Student: The target is a GIY-YIG domain-containing protein from Planctomycetota: MKAELQKIIADFVKVAKLAEIKIELEDISIEFLNCPHTPPVDIPKGKIAVYAFFYNQNCLKVGQFGKKSKARYTSQHYNPNSSKSNLAKNILKHQNILSLSGLNNHNISEWIKTNTDRVNILIDTDFGKLVISLMEAFLHCRFDPVFDGSSVNNRC

The starting binder is a nanobody: QVQLQESGGGLVQPGGSLRLSCAASGDNFGRYKVGWYRQAPGHQRELVAVKLNRGLTTYTESVKGRFTISRDNARKMVYLQMNSLKPEDTAVYYCNAFRFIDDDDDSVLVPYWGQGTQVTVSS

Where is the site?

Tutor: It spans target strand residues N58, C59 and K61, the loops and helical stretch from S83 to S99, and the mostly looped segment from C141 to N154. Numbering is sequential along each chain, with no antibody scheme. Every structure and change in binding here is predicted, not measured.

Student: What do binder mutations F100M and S107L do in CDR3?

Tutor: The start has no reliable pose, so its contacts are unknown. Predicted binding is essentially unchanged, and the mutant is equally unplaced. The start remains the incumbent, our best design so far.

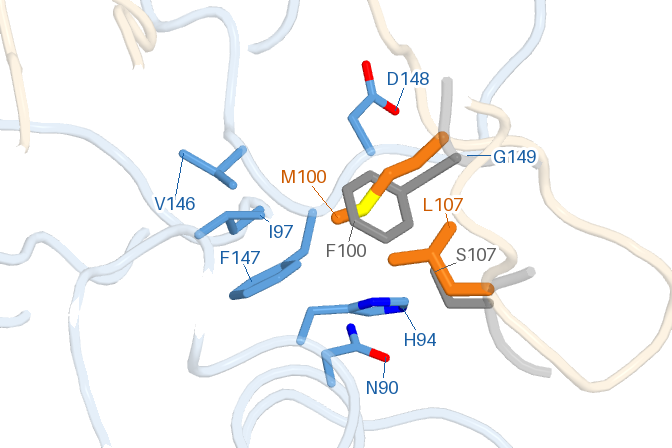
F100M and S107L near target H94 and F147, with old side chains gray, new ones orange and target residues blue. In every panel, a dashed line is a polar contact in that particular model; only those that persist from model to model count as bonds in the text.

Student: And R31G in CDR1 with F100R?

Tutor: Neither original residue has assignable contacts. The calculation disfavors the pair, with no dependable pose to explain why.

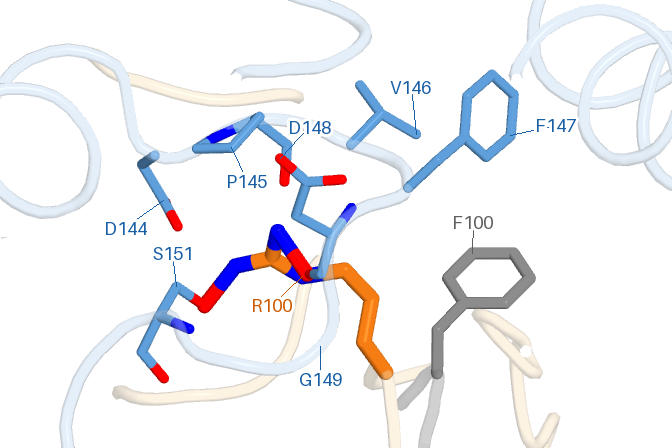
F100R near target D144, V146 and F147.

Student: What about T58V in CDR2?

Tutor: The threonine's partners are likewise unknown. This is a predicted gain and becomes the incumbent. A credible pose appears, with valine against target L98 and S99. Swapping a hydroxyl for a methyl probably suits the leucine's nonpolar surface.

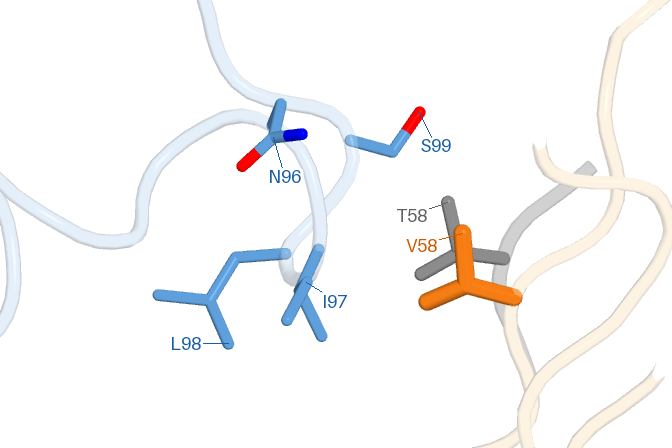
T58V beside target L98 and S99.

Student: D106N, in CDR3?

Tutor: The aspartate rests against target K93. Predicted affinity holds level, so the incumbent stays. Asparagine only grazes target K84 and K93, while binder N53 gains a hydrogen bond to the target's C59 backbone, perhaps compensating.

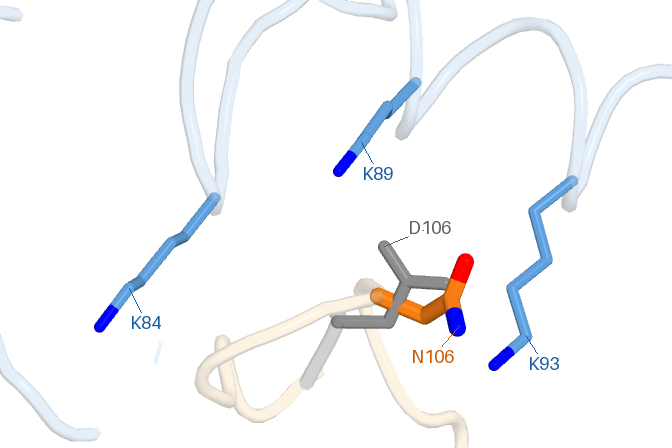
D106N near target K84 and K93.

Student: How about G55A in CDR2 with F98V in CDR3?

Tutor: The glycine brushes target N58, and the phenylalanine lies against target I97. The predicted loss is large, and the pose becomes uncertain. Reduced hydrophobic contact with I97 may be responsible, but neither mutation is tested alone.

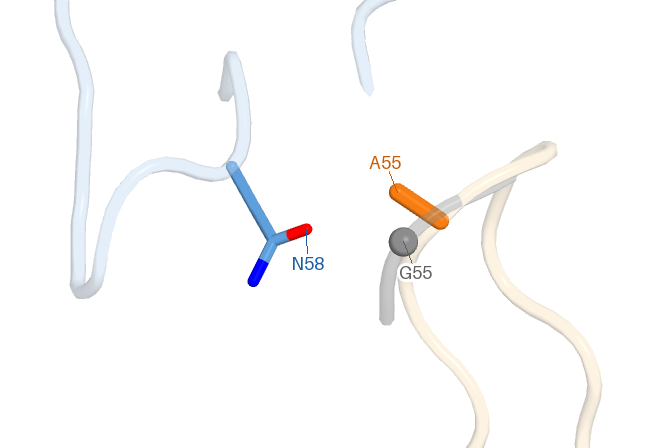
G55A beside target N58.

Student: What does F100H do?

Tutor: The phenylalanine nestles against target H94, V146 and F147. Histidine is expected to reduce affinity sharply. No reliable pose remains; a polar ring may be unsuited to this largely nonpolar patch.

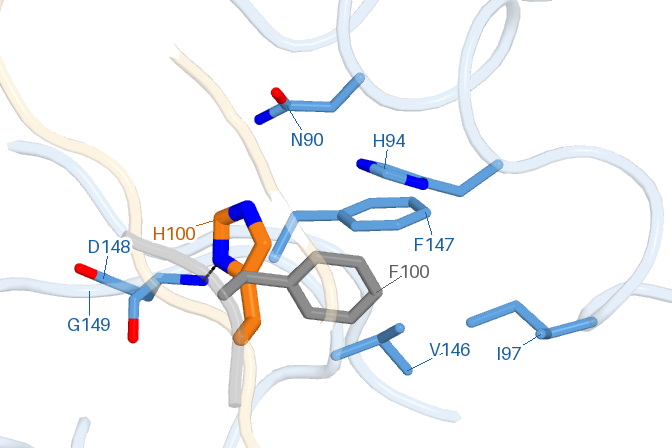
F100H near target H94, V146 and F147.

Student: And G55T with D103P in CDR3?

Tutor: The glycine skims target N58, while the aspartate has no lasting partner. The calculation favors the pair, and both carry forward. Threonine and the backbone of binder L56 hydrogen-bond to target N58, proline grazes target S150, and binder L109 meets target H94. The new bonds may outweigh a lost salt bridge between binder D102 and target K61, though credit cannot be divided.

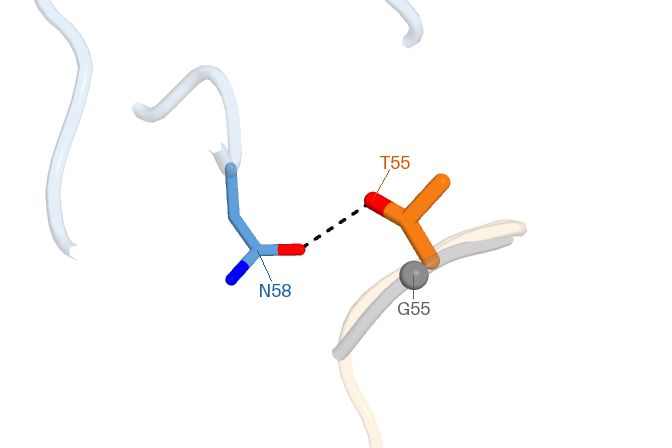
G55T beside target N58.

Student: What of L56A in CDR2 with L109K in CDR3?

Tutor: Binder L56 leans on target N58 besides bonding to it, and L109 touches target H94. The result is a predicted loss. Alanine keeps contact but loses the backbone bond, lysine finds no steady partner, and binder K33 stops packing against target V146. Either leucine might help seat the loops.

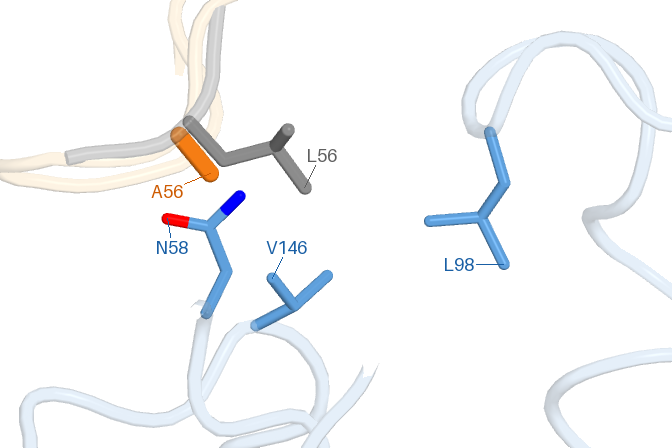
L56A near target N58, L98 and V146.

Student: D102E and D105N, both in CDR3?

Tutor: Both aspartates hydrogen-bond to target S85, D105 backbone to backbone. This mutant is expected to enhance affinity and becomes the incumbent. Glutamate keeps its S85 bond, touches target G149 and forms a salt bridge with target K61. Asparagine settles against target K84, while binder L109 leaves target H94. Glutamate's longer reach may help, but its effect is not isolated.

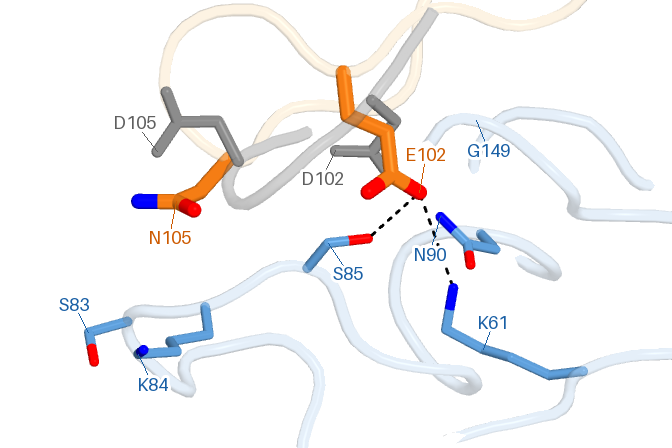
D102E and D105N near target K61, K84 and S85.

Student: What about R31K in CDR1?

Tutor: The arginine just reaches target N154. The calculation is indifferent, and the incumbent stands. Lysine makes no persistent contact, suggesting a peripheral position.

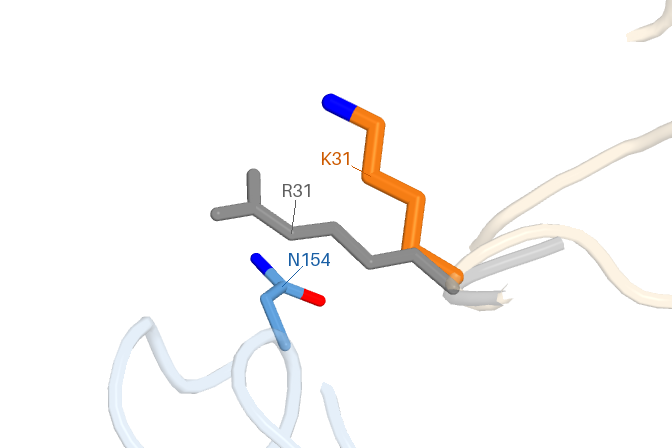
R31K near target N154.

Student: And F100Y?

Tutor: The phenylalanine still sits against target H94, V146 and F147. Tyrosine is strongly disfavored by the calculation. It keeps H94 and F147 but loses V146, while binder L109 regains target H94. The added hydroxyl may be costly to bury.

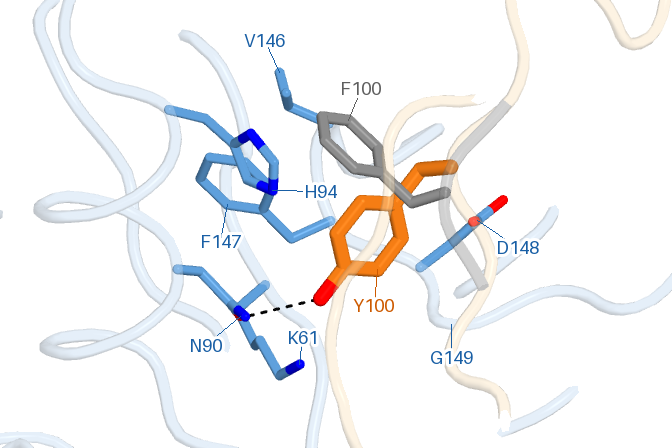
F100Y near target H94, V146 and F147.

Student: What if F100H comes with S107Y?

Tutor: The phenylalanine has those same three partners, and the serine's backbone hydrogen-bonds to target K93 and H94. A large predicted loss follows. Histidine retains only F147. Tyrosine keeps the K93 bond, contacts target N90 and F147, and bonds to the target's D148 backbone. However, binder E102 loses its salt bridge and binder N105 leaves target K84. Histidine is the likelier cause, given its result alone.

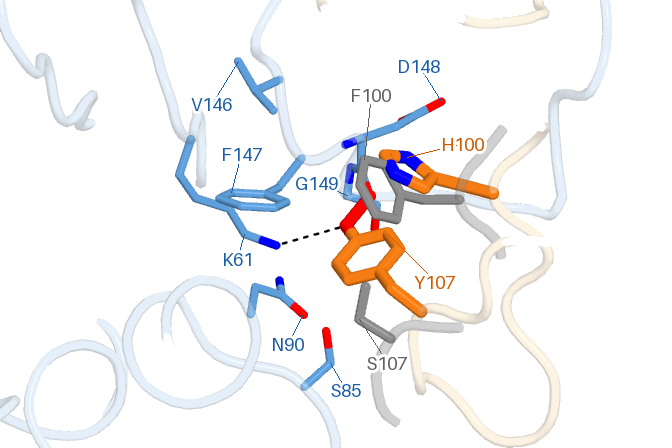
S107Y and F100H near target N90, F147 and D148.

Student: How does F100I fare?

Tutor: Again the ring starts against target H94, V146 and F147. Isoleucine brings a predicted gain and is kept. It touches H94 and F147; binder E102 and S107 gain contacts with target N90, though S107 loses its bond to target K93. Isoleucine gives up V146 too, so that alone cannot explain tyrosine's result. A compact, nonpolar side chain seems to fit best.

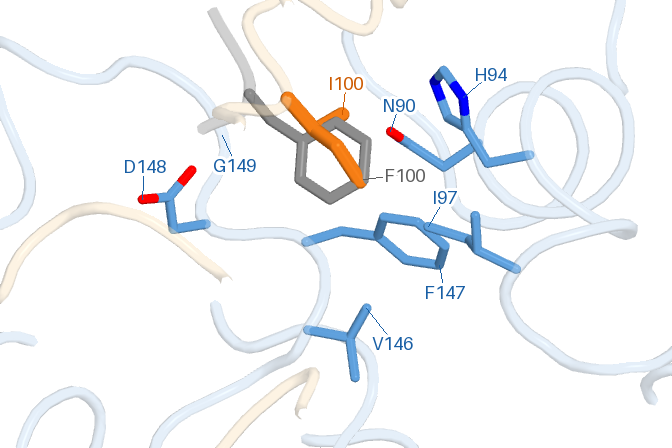
F100I near target N90, H94 and F147.

Student: And its CDR3 neighbor, I101V?

Tutor: That isoleucine has no stable target contact. Valine is favored by the calculation and joins the incumbent. It lies against target S150, S151 and V152, while binder S107 stops packing against target N90. Being one carbon smaller may let it tuck against the target loop.

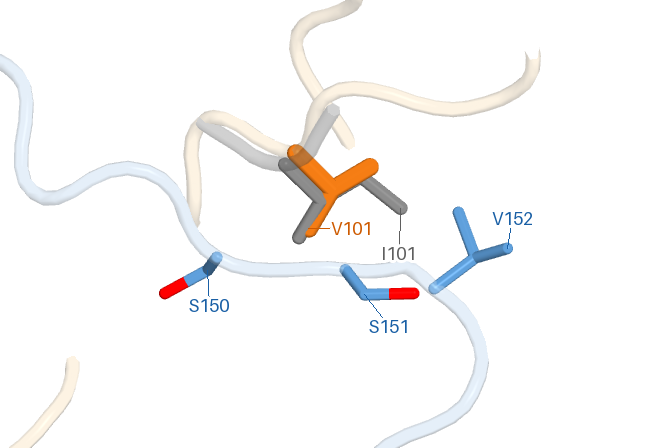
I101V beside target S150, S151 and V152.

Student: What about N53K in CDR2?

Tutor: The asparagine hydrogen-bonds to the backbones of target C59 and D144. Lysine is expected to reduce affinity greatly. It bonds to the backbones of target F143 and D144 and touches target N58 and V146. Despite some new contacts elsewhere, binder R54 loses its bonds to the target backbone at C141 and R142, as does binder K33 at V146. The longer side chain probably disrupts this network.

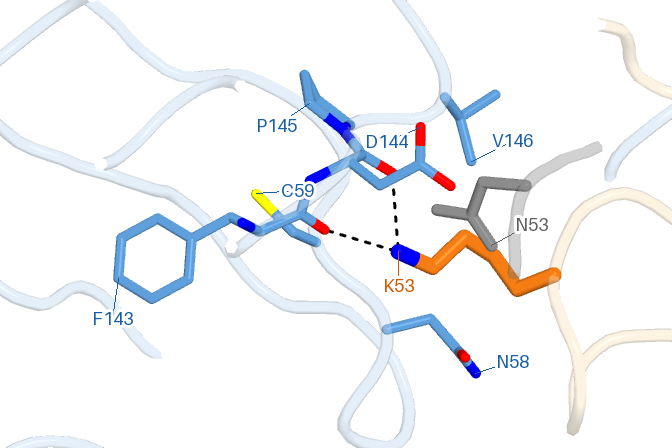
N53K near target C59, F143 and D144.

Student: Which design is best overall?

Tutor: The one carrying G55T, T58V, F100I, I101V, D102E, D103P and D105N: QVQLQESGGGLVQPGGSLRLSCAASGDNFGRYKVGWYRQAPGHQRELVAVKLNRTLTVYTESVKGRFTISRDNARKMVYLQMNSLKPEDTAVYYCNAFRIVEPDNDSVLVPYWGQGTQVTVSS

Its interface is confidently modelled, and its predicted binding is far better than the start's.

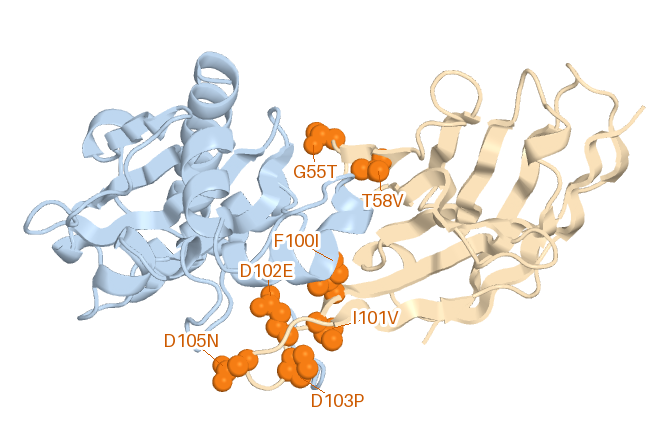
The final complex, with the target pale blue, the binder pale orange and changed side chains as orange spheres.

Student: So what does this target want from a binder?

Tutor: The predictions favor nonpolar side chains around target I97 and L98, including binder V58 and F98, a compact hydrophobic residue at 100 against target H94 and F147, and valine at 101 along target S150 to V152.

Polar contacts surround these. Binder N53 and R54 grip the target backbone, R54 and D106 form salt bridges with target D144 and K93 respectively, T55 and the L56 backbone bond to target N58, and E102 bonds to target S85 and N90.

The predictions disfavor polar rings at 100 and lysine at 53. Evidence from paired mutations also cautions against shrinking binder F98 or L56, or placing a charge at 109.